# Minibinder design against the HigA family addiction module antidote protein

Target, a bacterial HigA family addiction module antidote protein: MQTELIPNPHAGETLREDFMKPLRLSQSELAGHLGVSETALADLVRGKRSLTPAMALRLSRYFGNSAEFWLGLQRDYDLMEARRKLEDRIALRVQPRELVPA

Starting binder: MKLEIPVLEKAKDGKSFYFSFPEIEPKNAGELAEIMEEQLEEAKKLKDNPDDRIMLNAFKRLAKKAIEFVKKKEE

This is the structural model for those sequences.
């Protein structure tokens, strides 16, 4: 039986559910406040676009939490996506380095 | 049924939560719900900054999705 995969959480869901909805911010309003296109913000919110360092800085400035929080969400998402897609192939092509005592 | 489920873990520096996705095999949706509630209660004991609350909310959303997924498979 194959292991079932629960959706990998994207930073866009966090932005939508924990910030925009509680604060009653539309995508149009927030895009204006952040100085980004409405399309870029919509794609982020839907999980179609990565949260870049530039966006993390804009979100941090506007909402007051750290840019590292936002980038951490994206890092965790990217690493898990890579594990799900690539880990078996990487294990075939790359072997652990032999440990050498100091 | 085997599932990769989200678990909130506290980073080694004690400052932030992150997700890990261990594989578990709950007997049914009820057992999964108990497992997820235990994880939530443990995470609440470790919460110490505003960003942790946001991570707890993300965990709750994922737990609900996982439980609903298992319920569908039971039908």
């Amino acid at each position: 039986m194959q292991t079932e995969l629960i959706p990998n959480p994207h930073a866009g869901e966090t932005l939508r559910e924990d910030f925009m909805k509680p604060l009653r911010l539309s995508q149009s309003e927030l895009a204006g406040h952040l100085g980004v296109s409405e399309t870029a913000l919509a794609d982020l919110v839907r999980g179609k676009r990565s949260l870049t360092p530039a966006m993390a800085l804009r979100l941090s400035r506007y909402f007051g939490n750290s840019a590292e929080f936002w980038l951490g969400l994206q890092r965790d998402y990217d690493l898990m996506e890579a594990r799900r897609k690539l880990e078996d192939r990487i294990a075939l092509r790359v072997q652990p380095r032999e440990l050498v005592p100091a | 049924m085997k599932l990769e489920i989200p678990v909130l873990e506290k980073a080694k520096d004690g400052k932030s939560f992150y997700f890990s996705f261990p594989e578990i095999e709950p007997k049914n949706a009820g057992e999964l719900a108990e497992i997820m509630e235990e994880q939530l209660e443990e995470a609440k004991k470790l919460k110490d900054n505003p960003d942790d609350r946001i991570m707890l909310n993300a965990f709750k959303r994922l737990a609900k999705k996982a439980i609903e997924f298992v319920k569908k498979k039971e039908e």

The structures and binding outcomes described here all come from computational prediction, not from measurement.

## The binder loop at position 21

The first round puts tyrosine in place of the binder's Phe21. The variant is predicted to bind no differently from the starting design. Phe21 rests against the target's Pro9 and Met80, while tyrosine keeps Met80, leaves Pro9 and hydrogen bonds to Arg83. Nearby, the binder's Pro6 picks up the target's Pro9 as Leu62 loses it. These exchanges seem to cancel, and Phe21 stays.

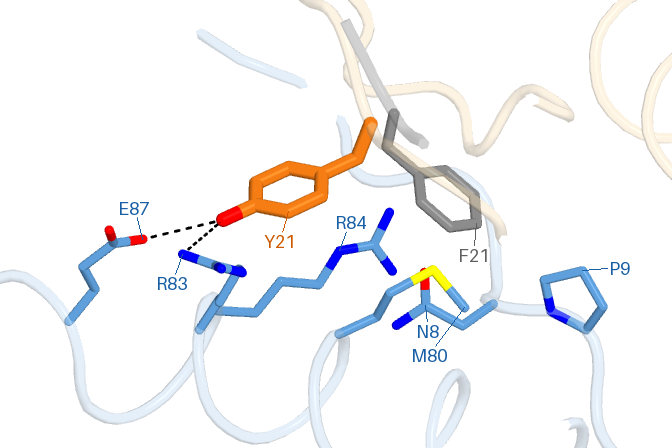
Tyrosine in place of Phe21 near the target's Pro9, Met80 and Arg83, with the old side chain in gray, the new one in orange and target residues in blue. In every panel, a dashed line is a polar contact in that particular model; a bond that most other predictions lack is treated as absent in the text.

## The target-facing side of the binder's second helix

The next round puts histidine in place of Arg61, and phenylalanine in place of both Leu62 and Lys65. Predicted affinity sinks far below that of the best design so far. In the starting helix, Arg61 forms salt bridges with the target's Glu13 and Asp18, Lys65 pairs with Glu13, and Leu62 touches Pro9. The variant has no reliable bound structure. Stripping positive charge from opposite an acidic surface is a plausible cause, although the replacements cannot be judged separately.

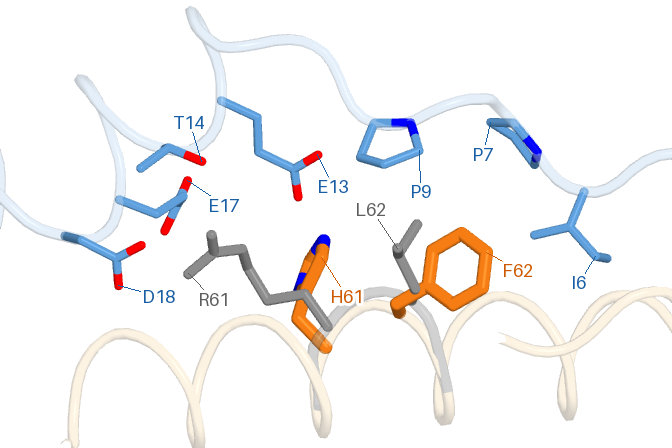
Histidine in place of Arg61 and phenylalanine in place of Leu62, overlaid on the earlier pose near the target's Pro9, Glu13, Glu17 and Asp18.

With glutamate in place of the binder's Asp51, the design performs on par with the best design so far in the model. Aspartate lies against the target's Phe69. The longer glutamate keeps that contact and reaches the target's Ser66, hydrogen bonding to both its side chain and its backbone. Exposed hydrogen bonds compete with water, which may be why they add so little. Asp51 remains.

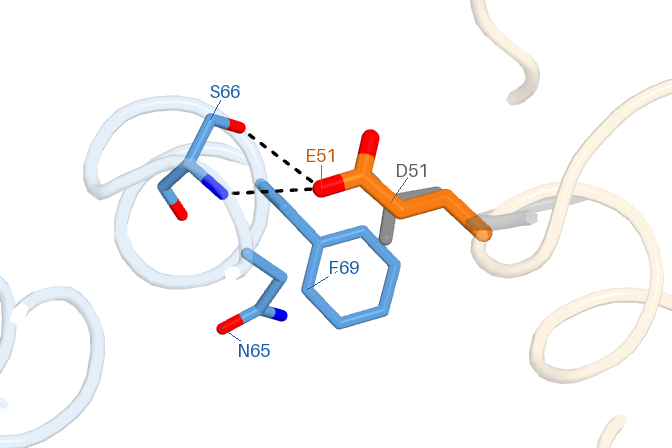
Glutamate in place of Asp51, beside the target's Asn65, Ser66 and Phe69.

A turn along the helix, alanine goes in place of Met55. The model suggests that this leaves affinity far lower than before. Methionine stretches across the target's Phe69 and Leu73, and without it the complex cannot be modelled with confidence. Alanine is presumably too short to cover this hydrophobic patch.

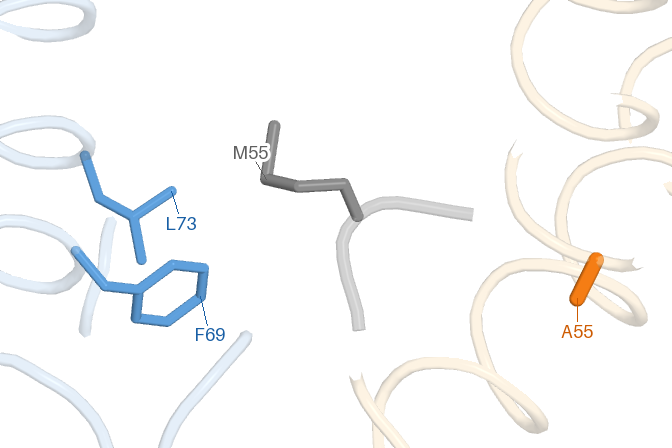
Alanine in place of Met55, overlaid on the earlier pose beside the target's Phe69 and Leu73.

For the variant with serine in place of the binder's Ala66, predicted binding is essentially unchanged. Alanine sits against the target's Ile6, whereas serine only grazes it, and the binder's Pro6 comes into contact with Ile6. The site apparently tolerates a small polar group without benefiting from it, so alanine is kept.

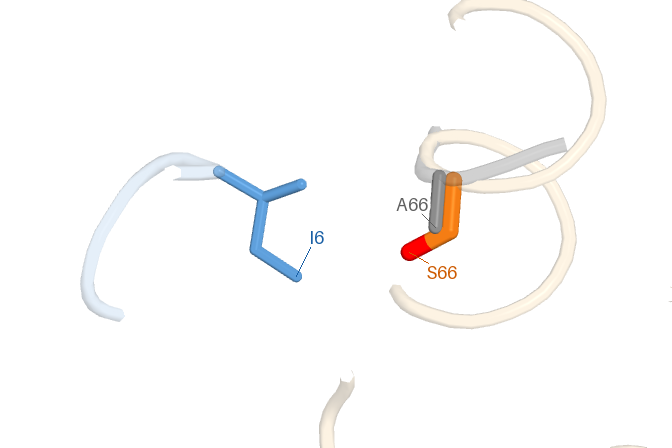
Serine in place of Ala66, next to the target's Ile6.

With leucine in place of the binder's Asp51, expected affinity falls below that of the best design so far. A hydrophobic side chain might seem a natural partner for the target's Phe69, yet no dependable pose emerges. Since aspartate and glutamate both work here, the position probably prefers an acidic or polar tip, which suits the nearby Asn65 and Ser66 of the target.

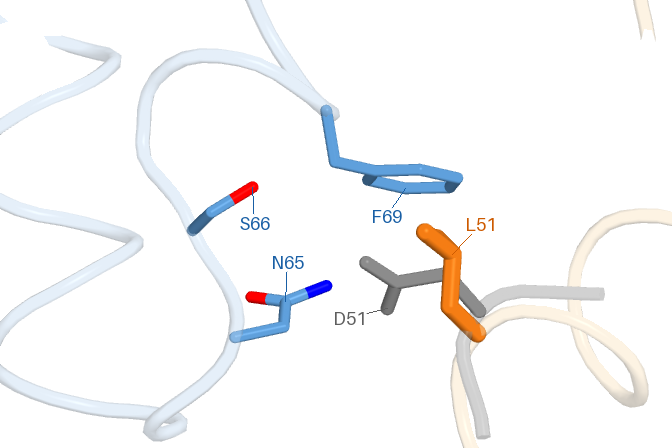
Leucine in place of Asp51, overlaid on the earlier pose near the target's Asn65, Ser66 and Phe69.

Another round combines alanine in place of Lys2, glutamate in place of Asp51 and valine in place of Lys65. In the prediction, this variant performs worse than the best design so far, and its placement on the target is uncertain. The binder's Lys2 normally lies against the target's Thr3 and pairs backbones with the target's Glu4, while Lys65 supplies a salt bridge to Glu13. Glu51 is harmless alone, so suspicion falls on the loss of either lysine or both.

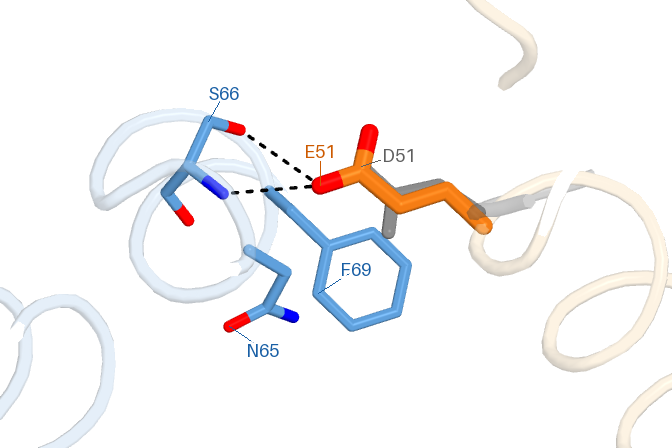
Glutamate in place of Asp51, shown with the target's Asn65, Ser66 and Phe69.

## The target's acidic patch and neighboring contacts

The binder next receives leucine in place of Phe19, glutamine in place of Glu23 and tyrosine in place of Arg61. The model suggests that these leave affinity far lower than before, with no trustworthy pose. The original residues touch separate parts of the target: Phe19 meets Pro9, Glu23 hydrogen bonds to Thr3, and Arg61 engages the acidic patch of Glu13, Glu17 and Asp18. Tyrosine cannot make arginine's salt bridges, but the other replacements may also contribute.

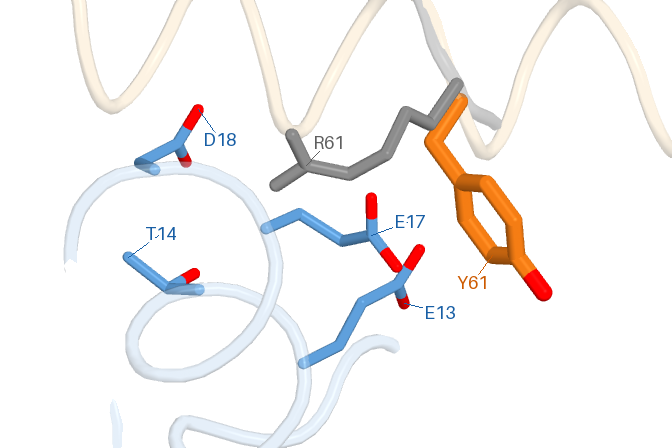
Tyrosine in place of Arg61, overlaid on the earlier pose near the target's Glu13, Thr14, Glu17 and Asp18.

Leucine in place of Arg61 is then tested alone. The variant is predicted to bind far worse, and it too lacks a well-defined bound arrangement. This round isolates the binder's arginine, whose long, positively charged side chain lies along the target's Glu13 and Glu17 and bridges Glu13 and Asp18. Leucine offers those carboxylates neither charge nor hydrogen bonds, which likely explains the large loss.

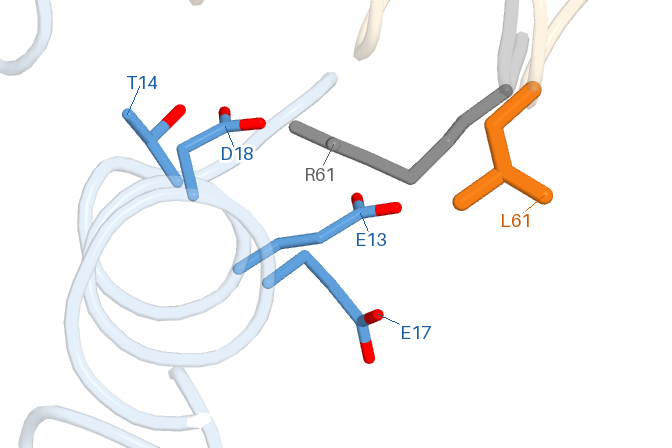
Leucine in place of Arg61, overlaid on the earlier pose facing the target's Glu13, Glu17 and Asp18.

The following round puts threonine in place of Asn57, alanine in place of Arg61 and tyrosine in place of Leu62. Computed affinity drops below that of the best design so far, and the pose is again unresolved. Besides removing the arginine, the replacements disturb Asn57's hydrogen bond to the target's Asp18 and Leu62's contact with the target's Pro9. The result fits a need for Arg61 without separating its role from theirs. The starting sequence remains the best design so far.

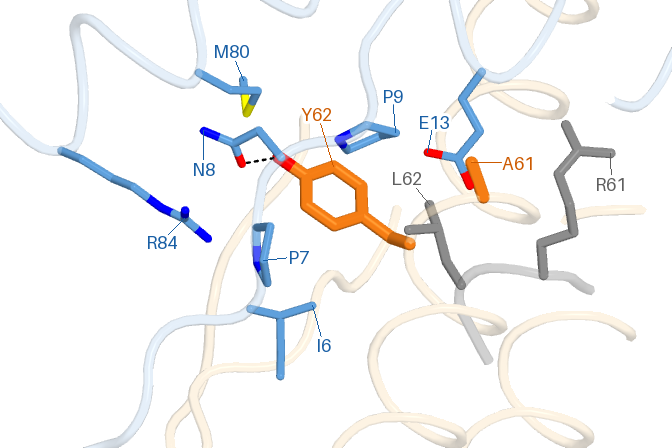
Tyrosine in place of Leu62 and alanine in place of Arg61, with the target's Ile6, Pro9, Glu13 and Met80.

## Around the target's Met80, Phe69 and N-terminal segment

The next variant has leucine in place of Phe21, glutamate in place of Asp51 and lysine in place of Met55. Against the target, it is predicted to perform far better than the best design so far, and all three replacements are carried forward.

Leu21 keeps the contact with the target's Met80 and exchanges Pro9 for Arg84. Glu51 again hydrogen bonds to the target's Ser66. Lys55 keeps methionine's contact with the target's Leu73 and adds a salt bridge to Asp76, although it also comes near the like charge of Arg75. Unlike alanine, lysine retains a long hydrocarbon stem, which may be why the position accepts it. The binder's Ile5 and Pro6 also settle against the target's Ile6. Because Glu51 alone is neutral, the gain probably involves Leu21, Lys55 or the combination.

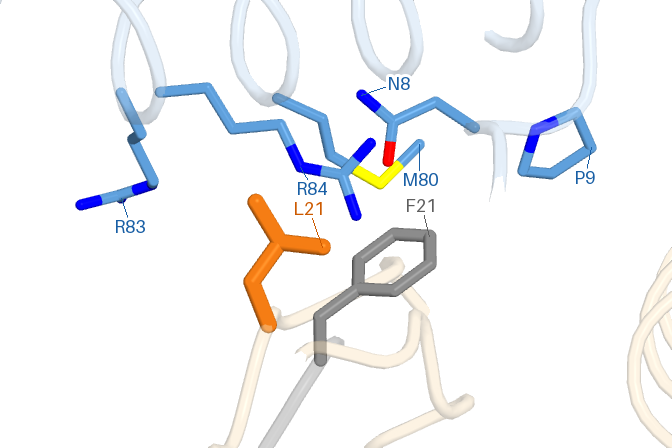
Leucine in place of Phe21, near the target's Pro9, Met80, Arg83 and Arg84.

On this new background, isoleucine goes in place of the binder's Glu23. The model suggests that this leaves affinity about where it was. Glutamate touches and hydrogen bonds to the target's Thr3, whereas isoleucine makes only glancing contact. That hydrogen bond therefore appears dispensable, but nothing is gained and Glu23 stays.

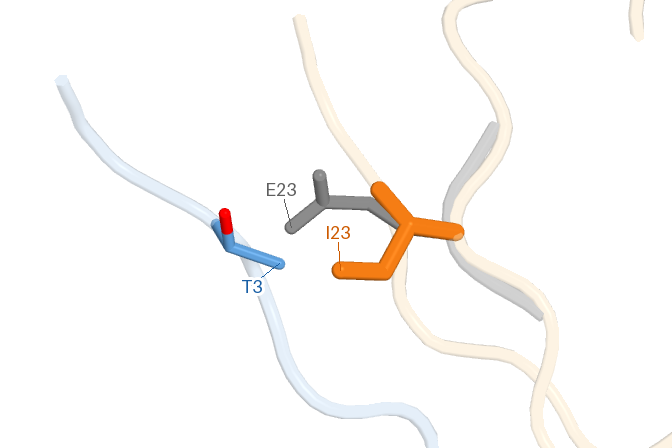
Isoleucine in place of Glu23, beside the target's Thr3.

The binder then takes glutamine in place of Glu4, aspartate in place of Glu51 and valine in place of its own Phe69. This variant is predicted to bind worse and is set aside. Gln4 preserves the backbone pairing with the target's Glu4 and Ile6, but the salt bridge to Arg84 becomes an ordinary hydrogen bond. Asp51 no longer reaches the target's Ser66, and Val69 touches the target's Ile6 instead of its Glu4. A new salt bridge from the binder's Lys73 to the target's Glu4 apparently fails to compensate. No single replacement can be blamed.

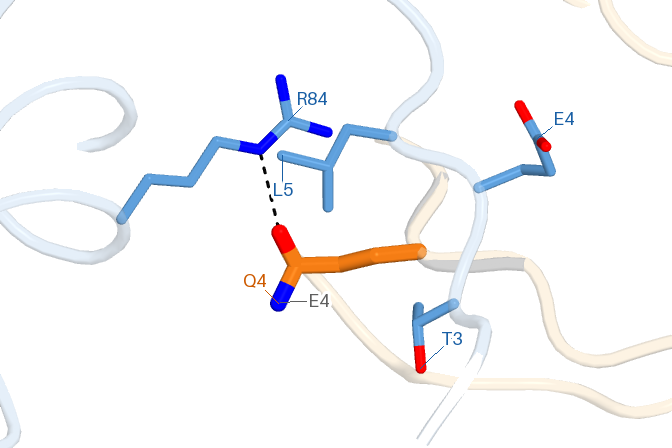
Glutamine in place of the binder's Glu4, with the target's Thr3, Glu4, Leu5 and Arg84.

With tryptophan in place of the binder's Ile54, predicted affinity rises above that of the best design so far. Isoleucine sits against the target's Asp18, Phe19 and Phe69. Tryptophan keeps these partners and extends to the target's Asn65, while the binder's Asn57 now also rests against Asp18. The broad indole ring probably fills this partly aromatic site more completely. Trp54 is carried forward.

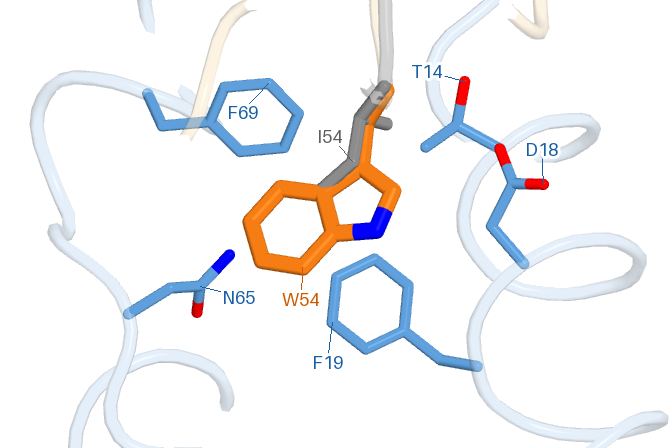
Tryptophan in place of Ile54, among the target's Asp18, Phe19, Asn65 and Phe69.

## Binder loops away from the target

With threonine in place of the binder's Ala11, the design outperforms the best design so far in the model, and Thr11 is retained. Neither residue makes a lasting contact with the target. Elsewhere, Lys55 moves away from the target's Leu73 and from the like charge of Arg75. Relief of that repulsion could help, but the contacts do not explain how a replacement in this loop would bring it about.

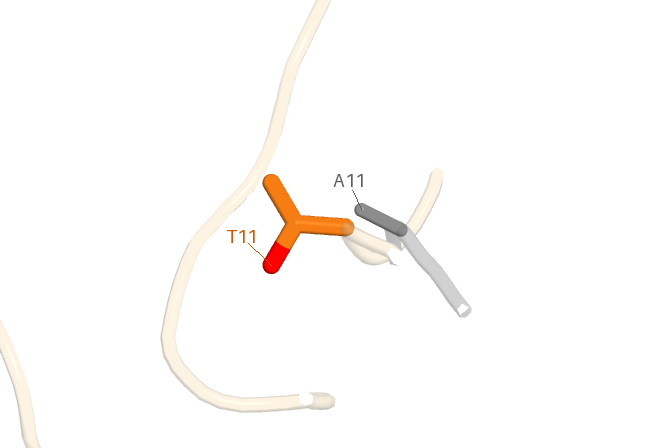
Threonine in place of Ala11, with no target residue close enough to be drawn.

Valine then goes in place of the binder's Lys47. The model suggests that this leaves affinity lower than before, so lysine stays. Neither side chain holds a steady contact with the target. In the variant, Trp54 loses the target's Asn65 and Lys55 returns to the target's Leu73. A shift in the neighboring helix is possible, but the cause is unclear.

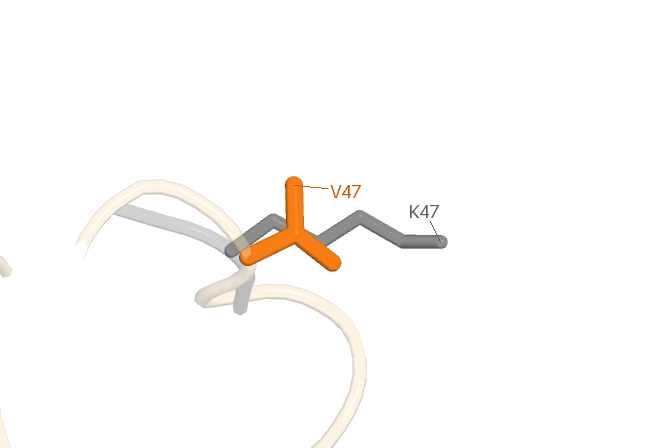
Valine in place of Lys47, with no target residue within drawing range.

## The whole interface

The best design overall carries Thr11, Leu21, Glu51, Trp54 and Lys55. It is predicted to bind far better than the starting design, and its interface is modelled with confidence.

Final binder: MKLEIPVLEKTKDGKSFYFSLPEIEPKNAGELAEIMEEQLEEAKKLKDNPEDRWKLNAFKRLAKKAIEFVKKKEE

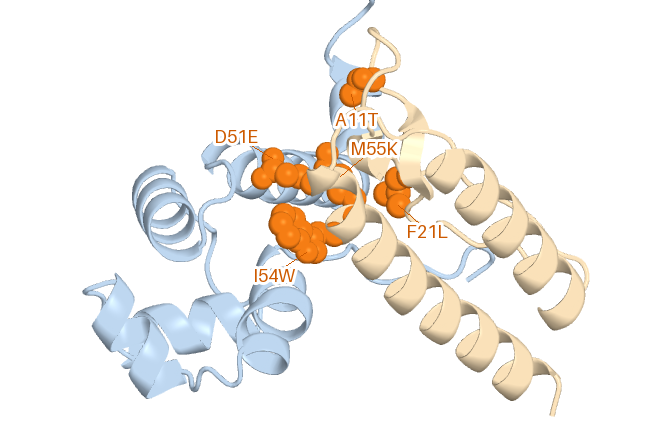
The whole final complex, with the target in pale blue, the binder in pale orange and the side chains that differ from the start as orange spheres.

At the target's acidic patch, the predictions favor long, positively charged side chains. The clearest case is the binder's Arg61, opposite Glu13, Glu17 and Asp18. Its neighbors Lys65 and Asn57 add a salt bridge and a hydrogen bond, although neither is tested alone.

Around the target's Phe19, Phe69 and Leu73, the predictions favor a large aromatic residue at binder position 54 and a long side chain at 55. Lys55 belongs to the improved combination and ends up against the target's Phe69, so its salt bridge to Asp76 need not be the reason it works. Position 51 is best left acidic.

At the other end, the final model pairs the binder's N-terminal backbone with the target's, sets the binder's Glu4 against the target's Arg84, and covers the target's Ile6, Pro9 and Met80 with nonpolar residues, including Pro6, Phe19 and Leu21. Binder positions 23 and 66 tolerate the replacements tried. The predictions argue against removing the charge at 61, shortening 55 to alanine or putting leucine at 51, and they suggest that loop positions such as 11 and 47 can matter without touching the target.